Side-chain preferences of a minibinder against a YbaK domain protein

The surface covered by the binder was a patchwork of loops, strand residues and parts of helices. It belonged to a YbaK/aminoacyl-tRNA synthetase-associated domain-containing protein from Bacillota, and the sequence used may represent a single domain. All structures were computed, and each outcome was a prediction drawn from scoring a modelled interface, with nothing measured.

The target sequence was: MENLQALLKETNVPFELINHDIEIRTAQEGAAYFKINVGQTAPTLILKTDKGFFALIMSGDRAHVDLDEVARILGCKKVKLAGAREVEKVTGCTVGSVSMVGHNLPCIIDKRLFQYSNIYGGSGKATCTLKINPNALGKLNKIVATLE

The starting minibinder, of 71 residues, was: MTIREVFEAFVPEPDAFLRSNLNQLEELHRNGELTDEDLEEFVDQVKIQMGFSNEEARALKEALKKAIKEQ

Folding the sequences together gives this model.
Amino acid sequence: MENLQALLKETNVPFELINHDIEIRTAQEGAAYFKINVGQTAPTLILKTDKGFFALIMSGDRAHVDLDEVARILGCKKVKLAGAREVEKVTGCTVGSVSMVGHNLPCIIDKRLFQYSNIYGGSGKATCTLKINPNALGKLNKIVATLE
Amino acid sequence: MTIREVFEAFVPEPDAFLRSNLNQLEELHRNGELTDEDLEEFVDQVKIQMGFSNEEARALKEALKKAIKEQ
Repeated sequence: MENLQALLKETNVPFELINHDIEIRTAQEGAAYFKINVGQTAPTLILKTDKGFFALIMSGDRAHVDLDEVARILGCKKVKLAGAREVEKVTGCTVGSVSMVGHNLPCIIDKRLFQYSNIYGGSGKATCTLKINPNALGKLNKIVATLE
Repeated sequence: MTIREVFEAFVPEPDAFLRSNLNQLEELHRNGELTDEDLEEFVDQVKIQMGFSNEEARALKEALKKAIKEQ
């Protein structure tokens, strides 16, 4: 999105917006395209909870989301993945391309991502990937918790 | 075939999002709480993320329905 580039420039963090001809909608597709370890991909998932919506930026090498653990971390009674239509309503993005930043949701970040100098995640468009240092995400998002 | 086996035939290497959605579907089924609407939502999520045609989505839905009846 136009606002994504403006947001990134305003925070003065190193980043790269990589345009590509193919649509990348999964961590596996991204890892194959960039010829990187799937763990270096950083899909953003939207969580629906009794305390509202949250964004989870998670390493692509996770087998699944441990929703009970997330509930404990957030102090929520119930956590589920938001449905595809809810994701679009809340973020303006389709599932598989949700932007790592600019969603204005409280954010959980996966500790595994910090092993990498740069991670590759969503930009809001399936034809554009955001490459960024995971440490910069704290300047761009309200980080409320870390996934261990 | 189980729900998981059917799903994996259509999506051999699902990402964590799809796997987590599958886990939720399986949990609902195990608890006797799985509705037609839950199944429709699951299939719609897979269709959107994987770019399935209407025909492919219908095939997945029918295969899942059969697996649900057999379990």

The first design carried lysine in place of Asp15 in a loop, tyrosine in place of Ser20 in helix 2, and glutamine in place of Met50 in helix 3. The starting binder, which served as the running best, could not be placed reliably on the target, so the old residues had no assignable contacts. The design ranked worse. Its own placement was also uncertain, leaving no structural explanation.

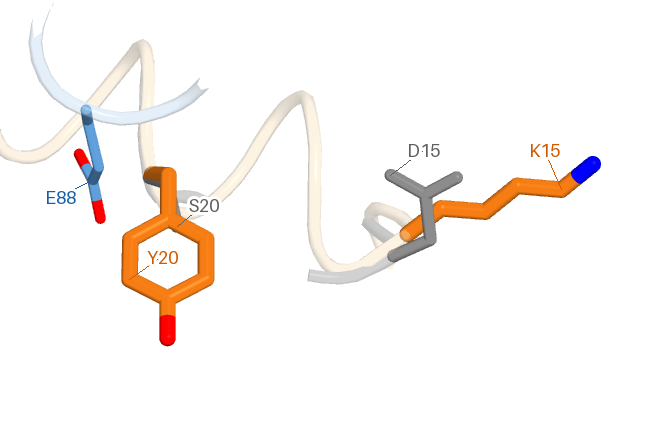
Tyrosine in place of Ser20 and lysine in place of Asp15, with target Glu88 and the old binder laid onto the new pose; old side chains are gray, new ones orange and target residues blue. These views use one predicted model apiece and draw its polar contacts as dashes; the description keeps to bonds found in a majority of the models.

The next design put glutamate in place of Ala16 and aspartate in place of Ser20, two helix 2 residues without known partners. It was inferior to the start by the score. No dependable binding mode emerged to show whether either acid was responsible.

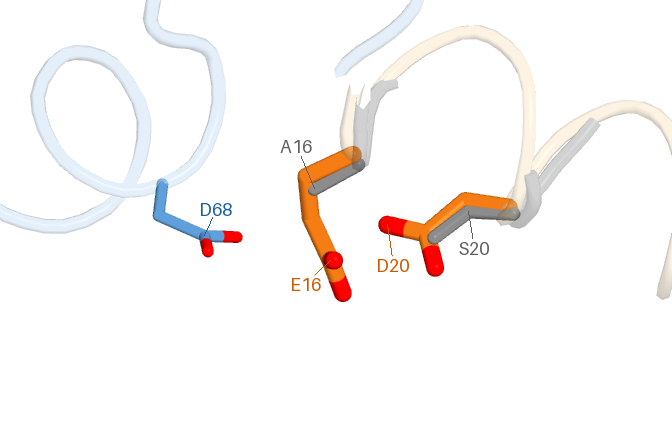
Glutamate in place of Ala16 and aspartate in place of Ser20, with target Asp68 and the old binder laid onto the new pose.

Leucine in place of Arg19 was paired with arginine in place of Gln24, again at helix 2 positions whose contacts were undefined. Predicted binding was reduced, and the modelled complex remained too uncertain to suggest why.

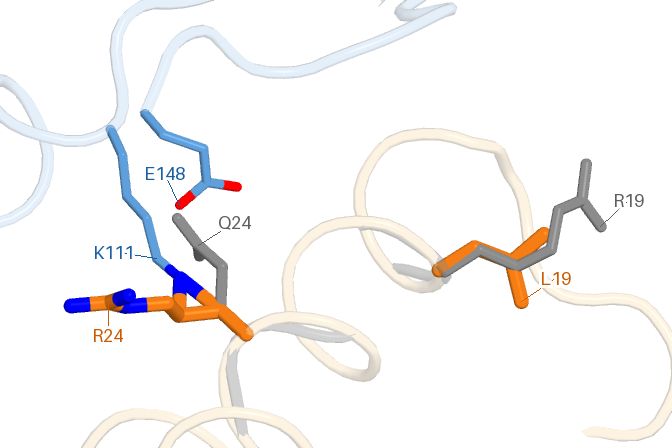
Arginine in place of Gln24 and leucine in place of Arg19, with target Lys111 and Glu148 and the old binder superposed on the new pose.

Glycine in place of Glu13, in a loop, came with glutamate in place of Asp44, in helix 3. Neither old residue had an established contact. This design ranked worse than the start and likewise lacked a trustworthy position on the target.

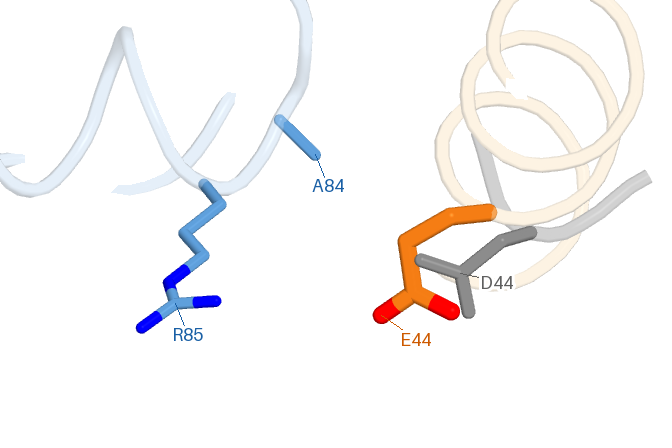
Glutamate in place of Asp44, with target Ala84 and Arg85.

Valine in place of Ser20, whose surroundings were still unknown, was then tried alone. The modelled interface improved greatly, and this design became the running best. The binder now had a defined position, with Val20 against the target's Leu45, Val65 and Leu81. A compact nonpolar side chain probably suited this hydrophobic patch, where a serine hydroxyl would be costly to bury. The poorer designs with bulky tyrosine or charged aspartate here fitted that reading, although both carried other edits.

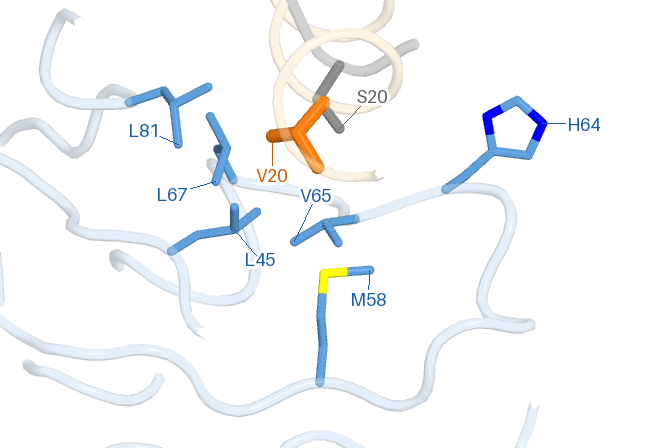
Valine in place of Ser20, with target Leu45, Met58, His64, Val65, Leu67 and Leu81.

On the Val20 background, arginine was put in place of Glu41, a helix 3 residue that formed a salt bridge with the target's Lys80. The design ranked far worse and could no longer be positioned reliably. Reversing the charge probably turned attraction to the lysine into repulsion.

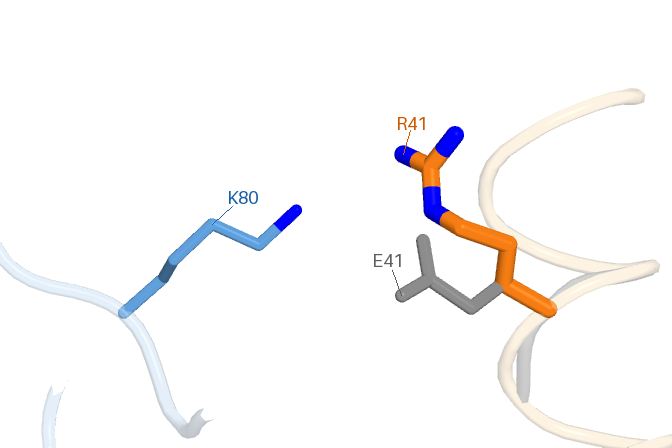
Arginine in place of Glu41, with target Lys80 and the variant laid onto the earlier design's pose.

Another design had glutamate in place of both Gln24 and Ile48. Gln24 lay against the target's Leu67 and Lys80 and hydrogen-bonded to the backbone of its Leu81, while Ile48, in helix 3, touched target Ala84. The pair was expected to reduce affinity. Glu24 kept only the Leu67 contact, Glu48 merely grazed target Ala84 and Arg85, and the binder's Asp44 lost its salt bridge to that arginine. Removing a hydrogen-bond donor and charging a nonpolar contact were both plausible causes.

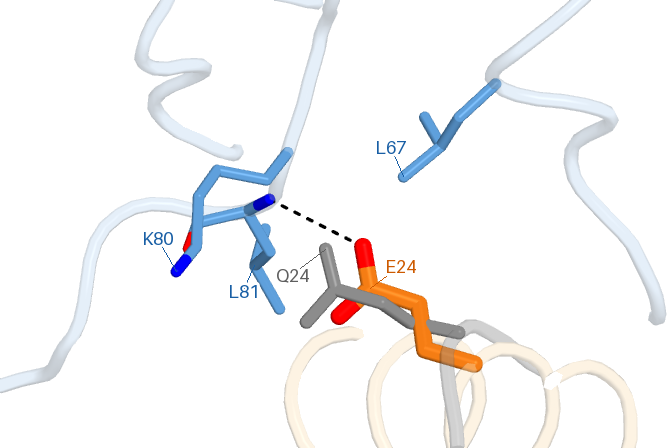
Glutamate in place of Gln24, with target Leu67, Lys80 and Leu81.

Tyrosine in place of Asn21 altered a helix 2 residue that rested on the target's Leu81. The modelled interface deteriorated. Tyr21 still touched that leucine, but neighbouring contacts changed: the binder's Ala16 left target Pro43 and Met58 for Gly60, and its Phe17 left target Ala84 for Leu45. The larger ring may have forced an adjustment that suited these neighbours less well.

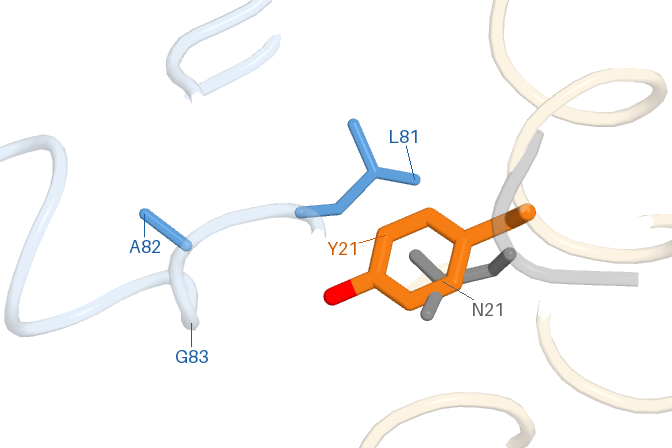
Tyrosine in place of Asn21, with target Leu81, Ala82 and Gly83.

Valine in place of Gln24 changed only the residue that touched target Leu67 and Lys80 and bonded to the Leu81 backbone. Predicted binding was sharply reduced, and the binder lost its defined placement. A short, branched side chain presumably could supply neither the reach nor the hydrogen bond of glutamine.

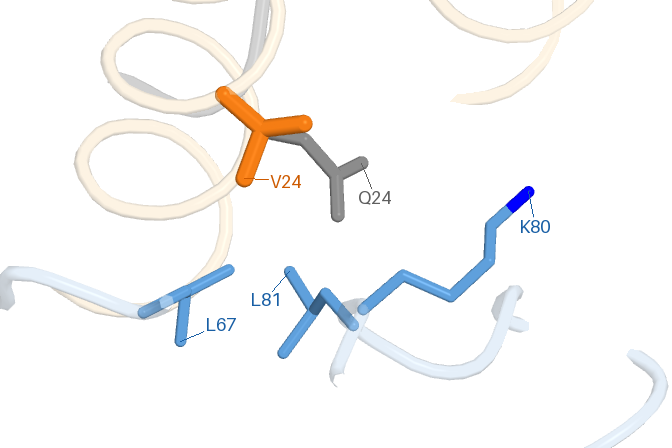
Valine in place of Gln24, with target Leu67, Lys80 and Leu81 and the variant superposed on the earlier design's pose.

Methionine in place of Asn21 was combined with histidine in place of Asn23. These helix 2 asparagines touched the target's Leu81 and His64, respectively, and Asn23 also hydrogen-bonded to that histidine. The design was far inferior by the score. Its binding mode was uncertain; larger side chains might have crowded the interface, but neither edit could be singled out.

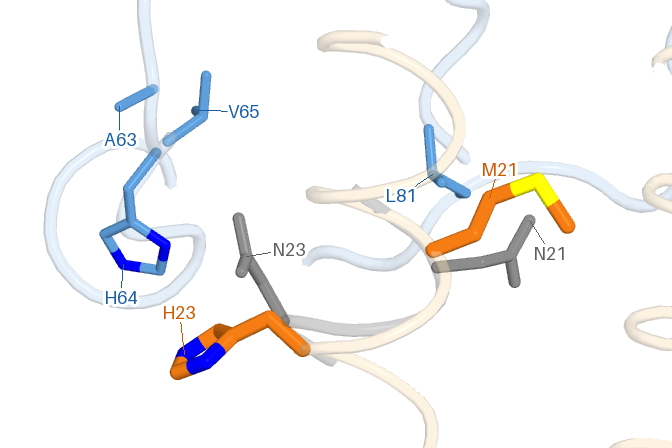
Histidine in place of Asn23 and methionine in place of Asn21, with target Ala63, His64, Val65 and Leu81.

The following design carried glutamine in place of Phe17 and tyrosine in place of Asn21 in helix 2, with methionine in place of Gln49 in helix 3. On the target, Phe17 had touched Leu81, Ala84 and Val95, Asn21 had touched Leu81, and Gln49 had touched Val95. The design ranked better, and all three edits joined Val20 in the running best.

The binder shifted. Gln17 met target Pro43 and Leu45, Tyr21 added a hydrogen bond to the backbone of target Ala82, and Val20 reached target Met58. Met49 only brushed target Arg25, Thr26, Val95 and Gly96. Since Tyr21 alone had been unfavourable, its effect apparently depended on the accompanying edits. Removing the phenylalanine one helical turn away may have made room for it.

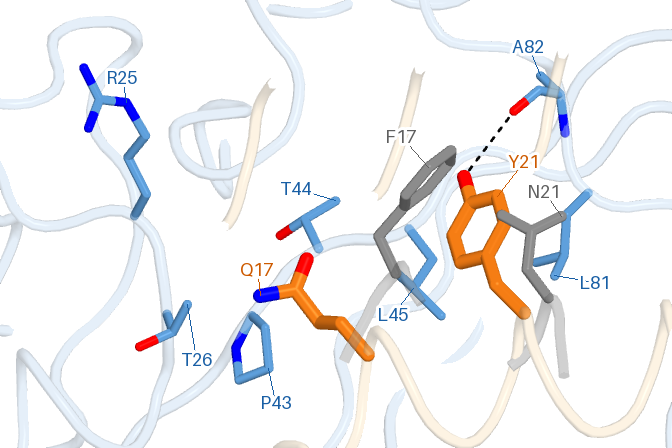
Glutamine in place of Phe17 and tyrosine in place of Asn21, with target residues including Pro43, Leu45, Leu81 and Ala82.

Glutamate in place of Arg19 and aspartate in place of Glu27 followed, both in helix 2. Arg19 had marginal contact with target Ala63, and Glu27 lay near the similarly charged target Asp68. Predicted binding was essentially unchanged, and the edits were not kept. Glu19 remained peripheral and Asp27 made no persistent contact, suggesting that neither position contributed much.

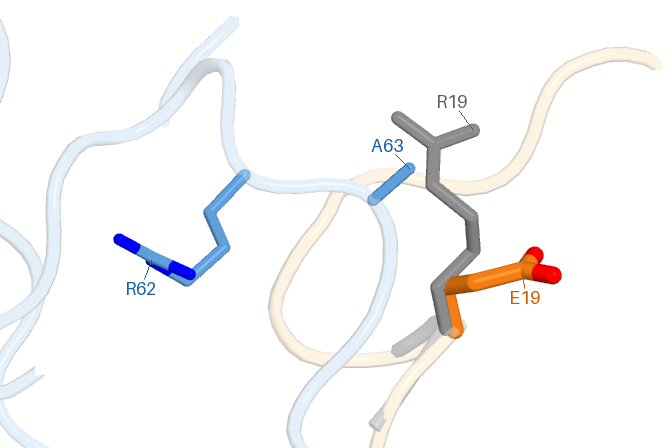
Glutamate in place of Arg19, with target Arg62 and Ala63.

Histidine was next put in place of Gln24, which in this running best touched target Leu67 and Leu81 and bonded to the latter's backbone. The design ranked worse. His24 lay against target Leu67, Lys80 and Leu81 but lacked the hydrogen bond. Together with the glutamate and valine designs, this suggested that a well-positioned amide mattered more than simply filling the space.

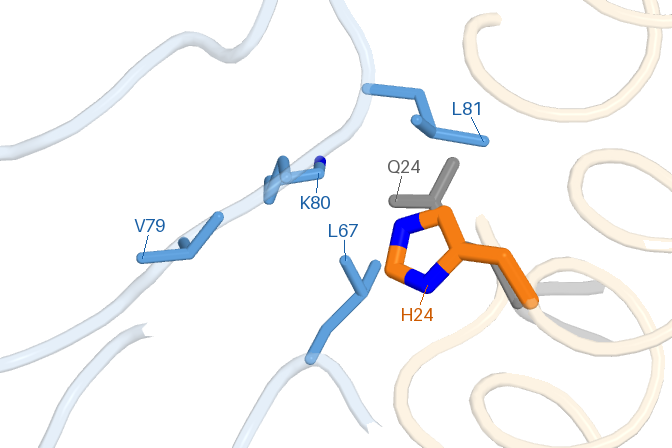
Histidine in place of Gln24, with target Leu67, Val79, Lys80 and Leu81.

Leucine in place of Ala16 came with glutamine in place of Asp38. Ala16 sat against target Gly60, and Asp38, in helix 3, formed a salt bridge with target Lys80. These edits were expected to reduce affinity. Leu16 reached target Met58, Arg62 and His64, but Val20 lost touch with target Leu45 and Met58, and Gln38 had no stable partner. The cost could have come from leucine lifting helix 2 off the hydrophobic patch, from the missing salt bridge, or from both.

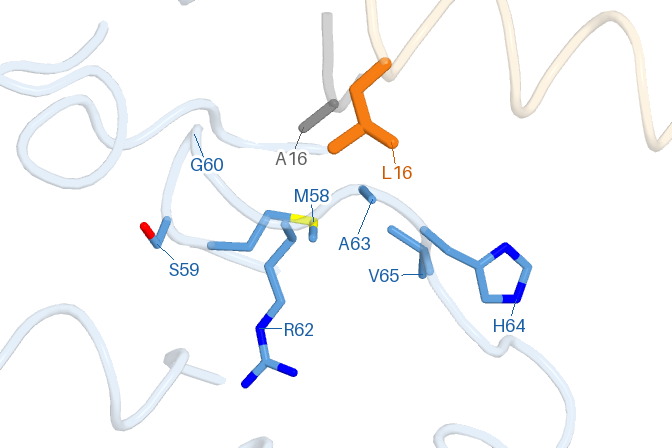
Leucine in place of Ala16, with target residues including Met58, Gly60, Arg62 and His64.

Arginine in place of Asn31, in helix 2, was paired with valine in place of Gln45, in helix 3. Asn31 had no lasting contact, whereas Gln45 touched target Val95. The design was far superior by the score and became the running best. Arg31 formed a salt bridge with target Asp68, Val45 settled against target Ala84, and the binder's Glu41 regained its salt bridge with target Lys80. Both charge pairing and a closer nonpolar fit may have helped, though their shares could not be separated.

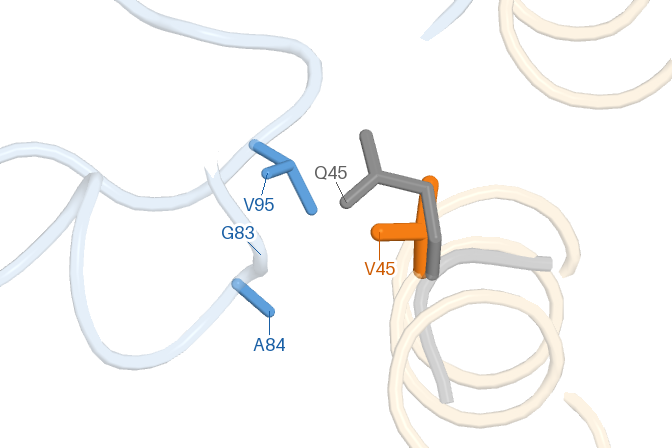
Valine in place of Gln45, with target Gly83, Ala84 and Val95.

Phenylalanine in place of Leu25 was tried with aspartate in place of Glu41. Leu25, in helix 2, had no regular target partner; Glu41 paired with target Lys80, touched its Gly83 and lay near its acidic Glu86. The design ranked about the same and was not carried forward. Phe25 found no partner, and Asp41 kept only the Gly83 contact. Less repulsion from Glu86 may have offset the lost salt bridge. Given the earlier arginine result, the sign of the charge seemed more important than the bridge itself.

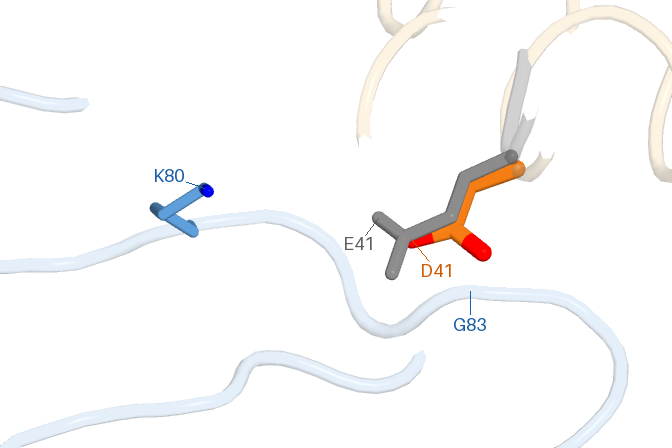
Aspartate in place of Glu41, with target Lys80 and Gly83.

Histidine in place of Gln17 changed a residue lying against target Pro43 and Leu45. The modelled interface held roughly level, so glutamine was retained. His17 made the same contacts, suggesting that either medium-sized polar side chain could serve.

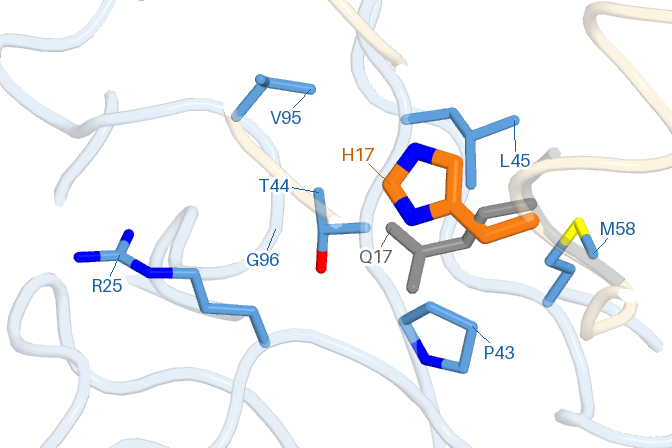
Histidine in place of Gln17, with target residues including Pro43, Leu45, Met58 and Val95.

Serine was put in place of Asn23, which hydrogen-bonded to target His64. Predicted binding was about unchanged, and the running best stood. Ser23 made only glancing contact with the histidine, so the hydrogen bond appeared dispensable in this background.

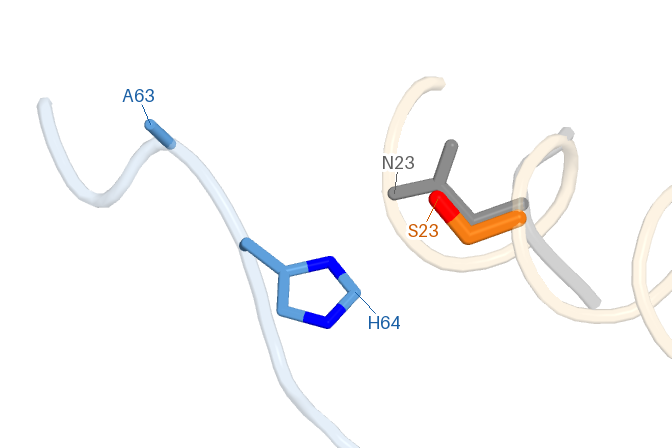
Serine in place of Asn23, with target Ala63 and His64.

The best design overall carried Gln17, Val20, Tyr21, Arg31, Val45 and Met49. It ranked far better than the start and had a confidently predicted interface.

Its sequence was: MTIREVFEAFVPEPDAQLRVYLNQLEELHRRGELTDEDLEEFVDVVKIMMGFSNEEARALKEALKKAIKEQ

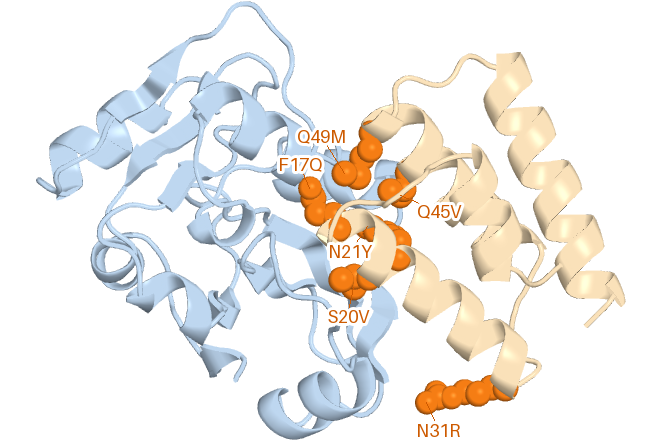
The whole final complex, with the target pale blue, the binder pale orange and side chains that differ from the start as orange spheres.

Taken together, the predictions favoured a binder that laid helix 2 across the target's Leu45, Met58, Val65 and Leu81. The clearest preferences were for a compact hydrophobic residue, valine, at binder position 20 and for glutamine at 24, bonded to the backbone of target Leu81. Tyrosine at 21 was favoured in company with Gln17 and Met49, but not alone. Arginine at 31, facing target Asp68, and valine at 45, against target Ala84, were strongly favoured as a pair. Helix 3 also presented acids at 38 and 41 to target Lys80, and nonpolar residues at 48 and 49 to target Val95.

The predictions tolerated histidine at binder position 17, serine at 23, and the paired edits at 19 and 27 and at 25 and 41. They argued most directly against arginine at 41 and against valine or histidine at 24. On the weaker evidence of combined edits, they also favoured keeping position 16 small and 38 acidic, and avoiding a large ring at 20 or a negative charge at 20 or 48.